# Substitutions in an antibody against a Barnesiella sorting-domain protein

The starting design was an antibody Fv that sat against its target mainly through the VH loops. The target was a secretion system C-terminal sorting domain-containing protein from Barnesiella sp. An22, possibly just one domain of it.

Target: MLPKSNTEAATNVITVRTRRTDREIIVTGIDGNCRTTCYTLCGQVVFAGQVANDEPIALHNTAAGVYLLDLQNETQHYTCKIIL

Starting design: VH: QVQLQQSGPELVKPGASVKISCKASGYTYPGYYISWVKQRPGEGPEWIGRILPAYGYVSSTGKFKDKATLTADKSSNTAYIHLSSLTSEDSAVYFCARSYIGSPMDYWGQGTTLTVSS VL: DIQMTQSPASLSASVGEAVTITCRLSENVGDRLAWYQQKQGKSPQLLVYRASNLAEGVPSRFSGSGSGTQFSLKINSLQPEDFGTYYCQHYSSEPLTFGGGTKLEIK

Computed backbone of the complex, before any changes:
Amino acid sequence: MLPKSNTEAATNVITVRTRRTDREIIVTGIDGNCRTTCYTLCGQVVFAGQVANDEPIALHNTAAGVYLLDLQNETQHYTCKIIL
Amino acid sequence: QVQLQQSGPELVKPGASVKISCKASGYTYPGYYISWVKQRPGEGPEWIGRILPAYGYVSSTGKFKDKATLTADKSSNTAYIHLSSLTSEDSAVYFCARSYIGSPMDYWGQGTTLTVSS
Amino acid sequence: DIQMTQSPASLSASVGEAVTITCRLSENVGDRLAWYQQKQGKSPQLLVYRASNLAEGVPSRFSGSGSGTQFSLKINSLQPEDFGTYYCQHYSSEPLTFGGGTKLEIK
Repeated sequence: MLPKSNTEAATNVITVRTRRTDREIIVTGIDGNCRTTCYTLCGQVVFAGQVANDEPIALHNTAAGVYLLDLQNETQHYTCKIIL
Repeated sequence: QVQLQQSGPELVKPGASVKISCKASGYTYPGYYISWVKQRPGEGPEWIGRILPAYGYVSSTGKFKDKATLTADKSSNTAYIHLSSLTSEDSAVYFCARSYIGSPMDYWGQGTTLTVSS
Repeated sequence: DIQMTQSPASLSASVGEAVTITCRLSENVGDRLAWYQQKQGKSPQLLVYRASNLAEGVPSRFSGSGSGTQFSLKINSLQPEDFGTYYCQHYSSEPLTFGGGTKLEIK
């Protein structure tokens, strides 16, 4: 991924949080929809889909543990650790 | 440009240990593994294991569990494989390679030749 | 571990011919199958990912196909630079495993 030029529109800061009682995650700062994939650290997919800003991602049937969340669209690519 | 630079060739005696380094540059995303692959002369590649340095994840095959230890130094963007109790069976070229999670190995180091000789 | 049977083990062909290499797996890997080319003394180079997608810079005479447990790599109109060894590799689960290889030699 290359740095954006000074002439491009500013990107929102992407923030990810866990809604603790429902085993859901919420992403903010997305421009439109993102292709979203959640992996175990050994590379197994536990969620894949298109996700909109502030749309809850339900992980009710996902074991507690550490996961890697990957979000990508034409202007943004964001990867982070989540703990369920 | 992505580059994986490995440490130079090693000539060691049986019973010794060796540490091979793999310095990565040209990318910063945390979702990249570094894998280690062994290849003996005339044989195909054999996956040893991988590390996900950003998150401290390490995995290796059972065959290599007591032979190889994978570590990384995030501040220098360098991964390591430590090989112990060396025998002639460990003589091979060792490659590091990166792969994004869910993807195959797209960039490889140049290889490090290990020769274990009495 | 997922067993991978690659065939043929060796193959002789002339420049301009077409060849096909196959890879059978003991378990379904979906489309998580890659092909690599390795020249003697060099690192492997990625040719195909997700069964059928060419890696950047790979000539269109290469094509991958298949899914699940059976996959093929085809090289149309062989060029001198295509001779070497080809490996399939799955990445659907750990451990990652490679096929035994296909050595492609000039006839």

Numbering is sequential along each chain. Binder residues are marked VH or VL, and the rest are the target's.

VH Tyr33, VH Arg50, VH Tyr57 and VL Glu94 gathered around the target loop from Leu41 to Gly43. On the target's strands, VH Tyr55 lay against Leu68 and Lys81, VH Ile101 met Tyr39 and Leu68, and VH Tyr100 hydrogen-bonded to Asp70, His77 and Thr79.

All structures and outcomes here are model predictions, untested by experiment. Each mutant was built on and compared with the best design so far, called the parent.

## VH S103N

Predicted binding improved with VH S103N. The serine in CDR-H3 had made no lasting contact, whereas asparagine rested against Leu2 at the target's N-terminus. Its extra reach probably supplied the gain, and this mutant became the parent.

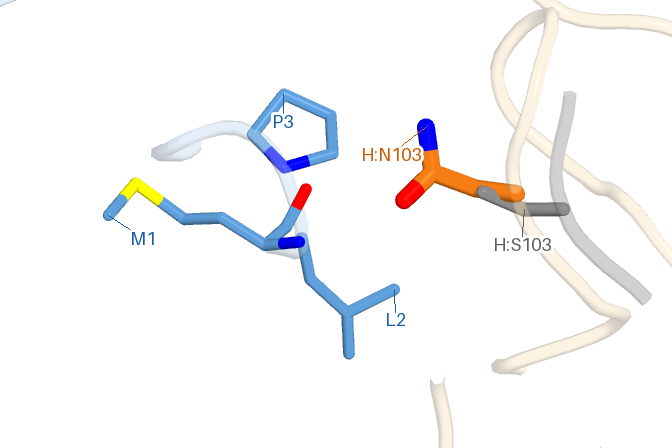
VH S103N beside target Met1, Leu2 and Pro3, with the old side chain gray, the new one orange and target residues blue. Throughout, dashed lines are the polar contacts of just the one model drawn; the description keeps to bonds found in a majority of the models.

## VH Y100Q

Following VH Y100Q, modelled binding was reduced. Tyrosine had packed against Pro3, Asp70 and His77 while making three hydrogen bonds, but glutamine only grazed His77. VH Tyr33 also lost its bond to Gly43. A flexible amide apparently could not replace a rigid ring with a polar tip, so tyrosine stayed.

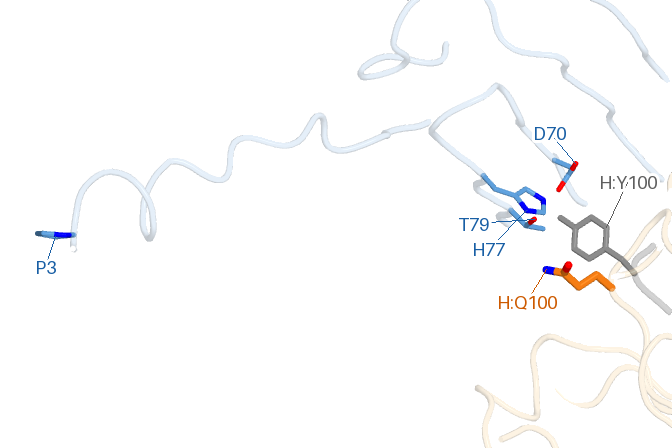
VH Y100Q with target Pro3, Asp70, His77 and Thr79.

## VH Y55R

The VH Y55R mutant was predicted to bind far more weakly than the parent and was dropped. The CDR-H2 tyrosine had covered Leu68 and Lys81, and with arginine the antibody had no reliable placement. Trading an aromatic face for a positive charge beside a lysine is a plausible cause.

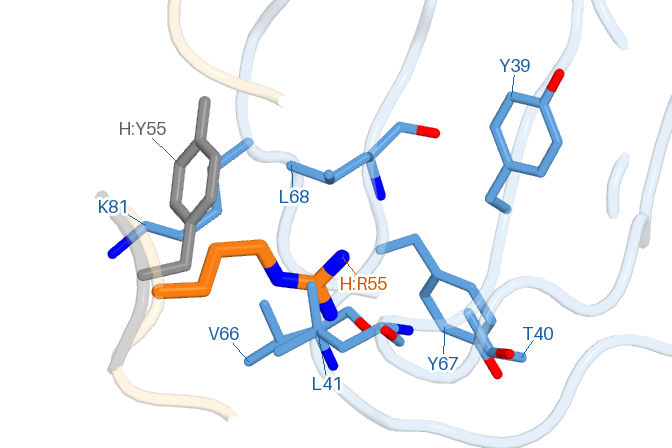
VH Y55R laid onto the parent's pose, with target residues including Leu41, Leu68 and Lys81.

## VL E94Y

With VL E94Y, expected affinity fell sharply. The CDR-L3 glutamate had leaned on Cys42, but the mutant yielded no trustworthy complex to inspect. The ring may have been too bulky, or the lost charge may have mattered. Glutamate was retained.

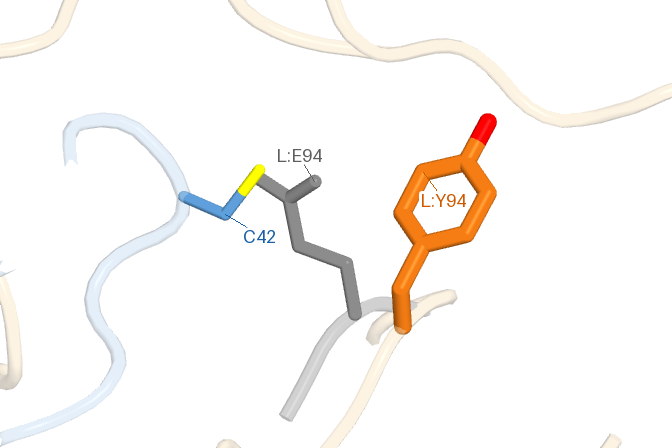
VL E94Y beside target Cys42.

## VH Y57L

Computed binding worsened greatly with VH Y57L, which was discarded. The CDR-H2 tyrosine had spanned Leu41 and Cys42, and the leucine mutant could not be placed with confidence. A shorter, branched side chain may cover this loop poorly.

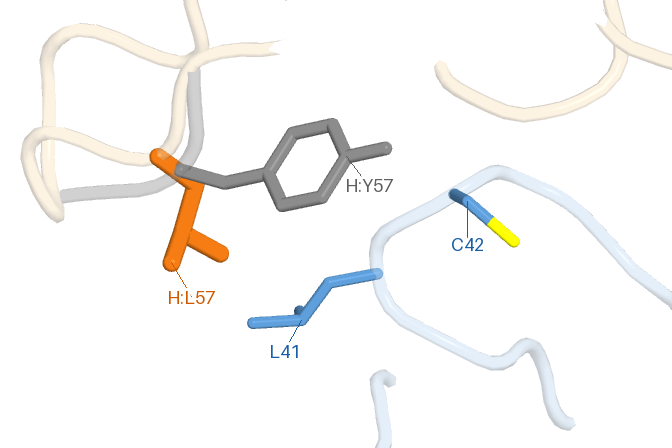
VH Y57L laid onto the parent's pose, with target Leu41 and Cys42.

## VH Y33F and VH G56D

Following VH Y33F and VH G56D, predicted binding declined, and neither was kept. The CDR-H1 tyrosine had hydrogen-bonded to the backbone of Leu41 and Gly43, while phenylalanine merely brushed Leu41. VH position 56 made no steady contact either way. The missing hydroxyl is the obvious suspect, though replacing glycine could also have strained CDR-H2.

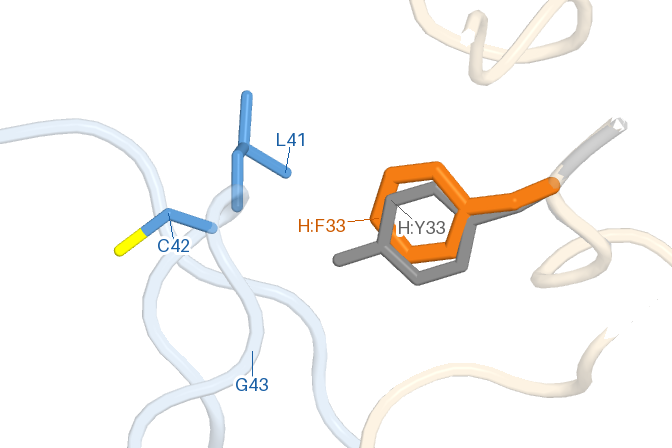
VH Y33F with target Leu41, Cys42 and Gly43.

## VH P30E and VL Y91F

The mutant carrying VH P30E and VL Y91F was modelled as a stronger binder and became the parent. In CDR-H1, glutamate settled against Thr79, which proline had hardly reached, while VH Tyr29 lost contact with His77. Neither residue at VL position 91 engaged the target. The new packing may have helped, but the pair's effects cannot be separated.

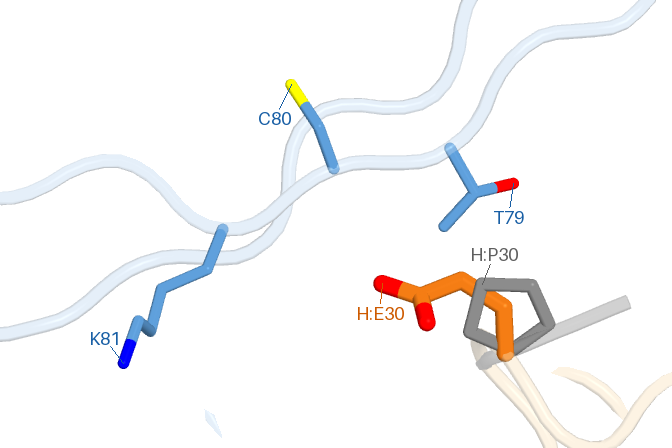
VH P30E with target Thr79, Cys80 and Lys81.

## VH G31F

Expected affinity rose with VH G31F. Glycine had only skimmed Leu68 and Thr79, whereas phenylalanine packed against both and Cys80, probably covering strand surface that had been left bare. VH Asp106 also reached Leu2, and VL Arg32 hydrogen-bonded to Tyr39.

In exchange, VH Glu30 left Thr79, VH Tyr100 let go of Asp70, and VL Arg50 came near the like-charged Arg35. The mutant became the new parent.

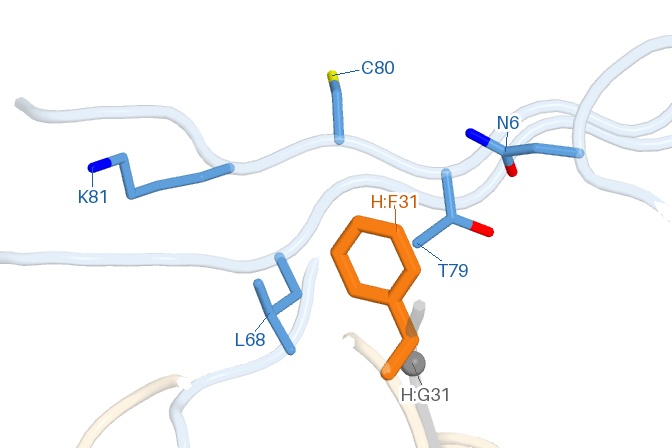
VH G31F with target residues including Leu68, Thr79 and Cys80.

## VH F31L and VL Y49H

Predicted binding worsened with VH F31L and VL Y49H, and both were dropped. Leucine kept Leu68 and Thr79 but exchanged Cys80 for Asp70. The VL framework tyrosine had packed against Met1 and bonded to its backbone, and histidine did neither. The antibody shifted, with VH Tyr100 regaining bonds to Asp70 and His77 but losing the one to Thr79. Either substitution could have been responsible.

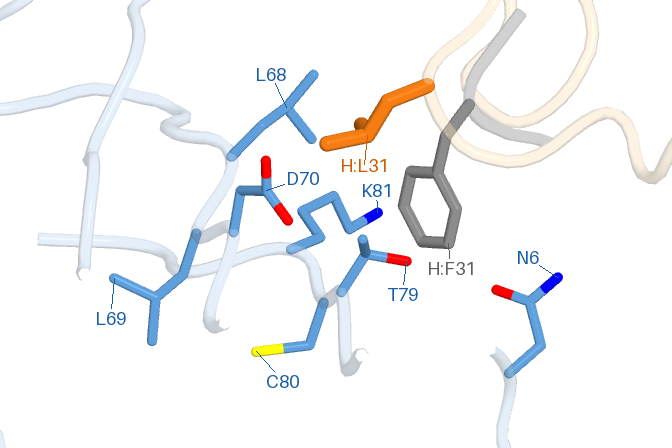
VH F31L with target residues including Leu68, Asp70, Thr79 and Cys80.

## VH R50L

Following VH R50L, computed binding was greatly reduced. The CDR-H2 arginine had hydrogen-bonded to the backbone of Cys42, which leucine's side chain cannot do. The antibody adopted a different pose, with leucine faintly touching His60. This suggests that arginine helped fix the orientation, and it stayed.

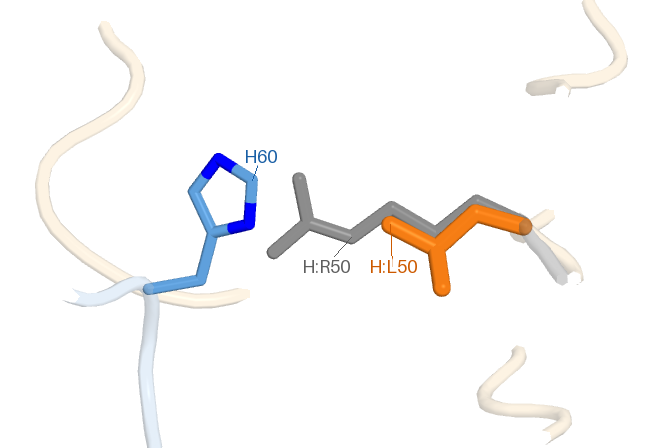
VH R50L beside target His60, with the parent laid onto the new pose.

## VH Y100F and VL E94G

The mutant with VH Y100F and VL E94G was predicted to be a much weaker binder and was set aside. Phenylalanine lay against Leu68 and Thr79, giving up tyrosine's contacts with Pro3 and His77 and its hydrogen bond to Thr79. Glycine lost glutamate's contact with Cys42. Both positions had fared poorly when changed alone, so both may have contributed.

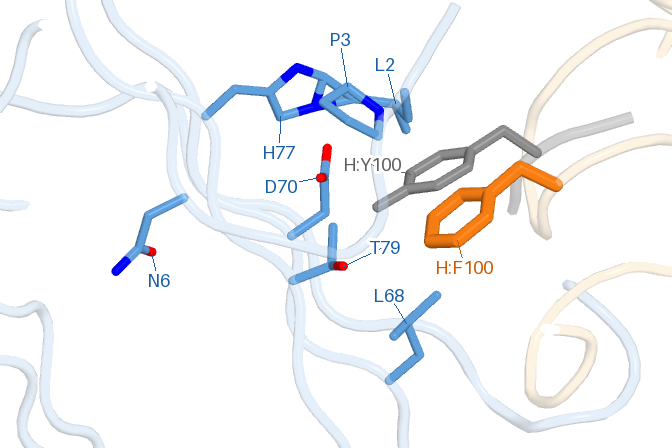
VH Y100F with target residues including Pro3, Leu68, His77 and Thr79.

## VH I101Y

With VH I101Y, modelled affinity dropped steeply. Tyrosine kept isoleucine's contacts with Tyr39 and Leu68, added Leu69 and Thr79, and bonded to the Leu69 backbone. However, VH Tyr33 lost its bond to Gly43, VL Tyr49 lost its bond to Met1, and VH Asp106 left Leu2. The larger ring seems to have made local contacts at the expense of the wider fit, so isoleucine remained.

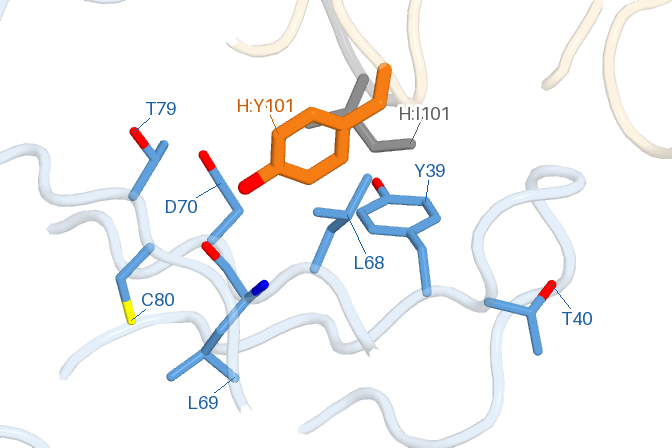
VH I101Y with target residues including Tyr39, Leu68, Leu69 and Thr79.

## VH Y57D and VH D106S

Expected binding was far worse with VH Y57D and VH D106S, and neither was kept. Tyrosine had covered Leu41 and Cys42, aspartate had touched Leu2, and the mutant had no dependable pose. A small charged residue probably suits that hydrophobic loop badly, although the share due to VH D106S is unknown.

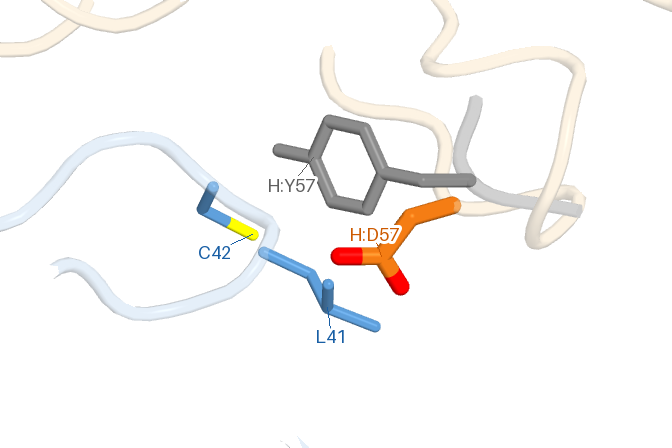
VH Y57D with target Leu41 and Cys42.

## VH L52K

Following VH L52K, predicted binding fell markedly, and leucine was retained. It had only lightly touched Leu41 and Leu68, yet the lysine mutant gave no convincing complex. Placing a charge between two target leucines may be costly even where the original contact was slight.

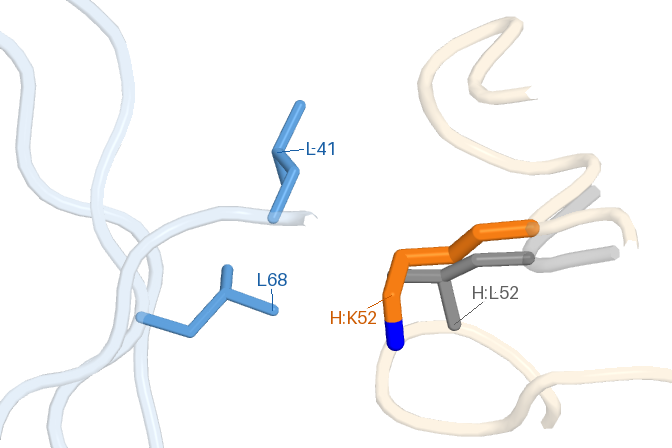
VH L52K with target Leu41 and Leu68.

## VH Y55F

The VH Y55F mutant was computed to bind about as well as the parent, which stayed in place. Phenylalanine met Leu41, Leu68 and Lys81 just as tyrosine had. Taken with the arginine mutant, this suggests that the ring mattered here and the hydroxyl was dispensable.

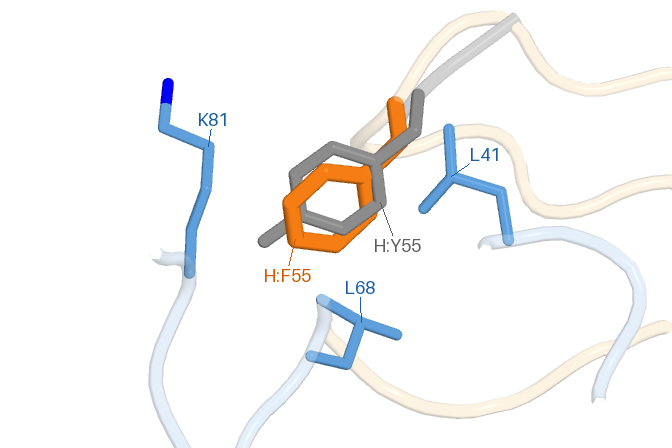
VH Y55F with target Leu41, Leu68 and Lys81.

## VH Y32F

With VH Y32F, expected affinity was essentially unchanged. Both rings only grazed Pro3, so the hydroxyl on this CDR-H1 residue probably contributed little. The substitution was not carried forward.

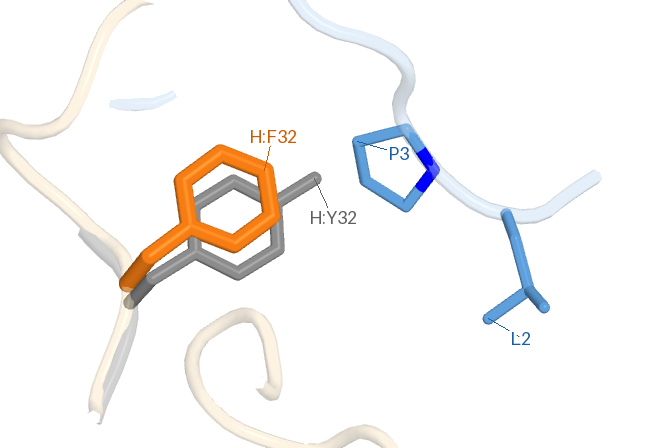
VH Y32F with target Leu2 and Pro3.

## VH Y57L on the updated parent

Predicted binding again worsened greatly with VH Y57L, which was not adopted. This time a pose was available, in which leucine retained tyrosine's contact with Leu41 but lost Cys42. Hydrophobicity alone appeared insufficient without the ring's reach.

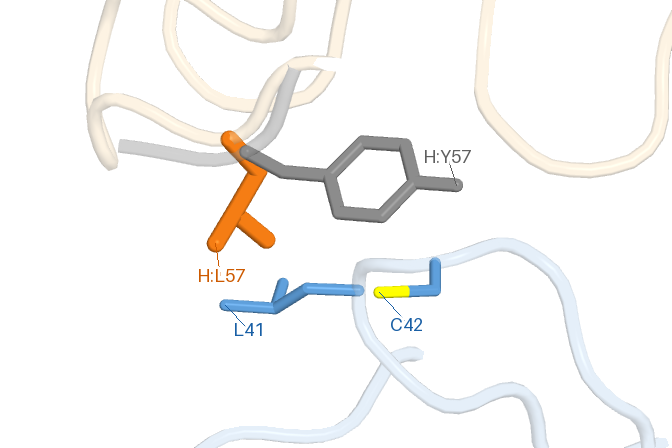
VH Y57L with target Leu41 and Cys42, the parent laid onto the new pose.

## What the target wants from a binder

The best design emerged with VH G31F and also carried VH S103N, VH P30E and VL Y91F. It was predicted to bind far better than the starting design, with moderate confidence in the modelled interface.

Final design: VH: QVQLQQSGPELVKPGASVKISCKASGYTYEFYYISWVKQRPGEGPEWIGRILPAYGYVSSTGKFKDKATLTADKSSNTAYIHLSSLTSEDSAVYFCARSYIGNPMDYWGQGTTLTVSS VL: DIQMTQSPASLSASVGEAVTITCRLSENVGDRLAWYQQKQGKSPQLLVYRASNLAEGVPSRFSGSGSGTQFSLKINSLQPEDFGTYYCQHFSSEPLTFGGGTKLEIK

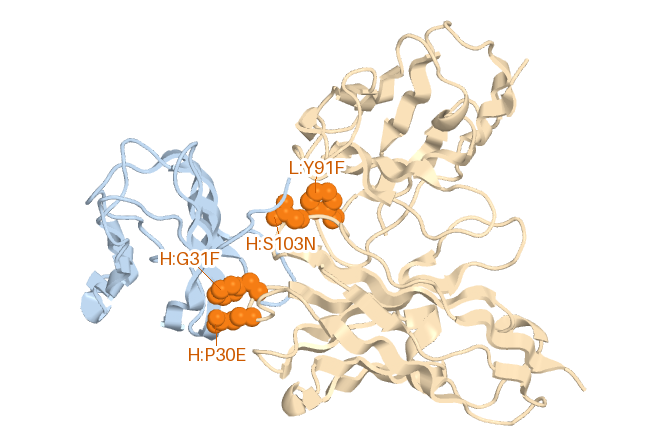
The whole final complex, with the target pale blue, the binder pale orange and side chains that differ from the start as orange spheres.

At the Leu41 to Gly43 loop, the predictions favored backbone hydrogen bonds from VH Arg50 and probably VH Tyr33, with VH Tyr57 and VL Glu94 against Cys42. On the strands around Leu68 and Thr79, they favored phenylalanine at VH 31, tyrosine or phenylalanine at VH 55, tyrosine at VH 100 and a compact isoleucine at VH 101. At the N-terminus, VH Asn103 added useful contact with Leu2, while VL Tyr49 held Met1.

The predictions argued against positive charge at VH 52 or 55, smaller side chains at VH 50, 57 or 100, and bulky rings at VH 101 or VL 94. They favored filling unused space while preserving the hold on the target loop.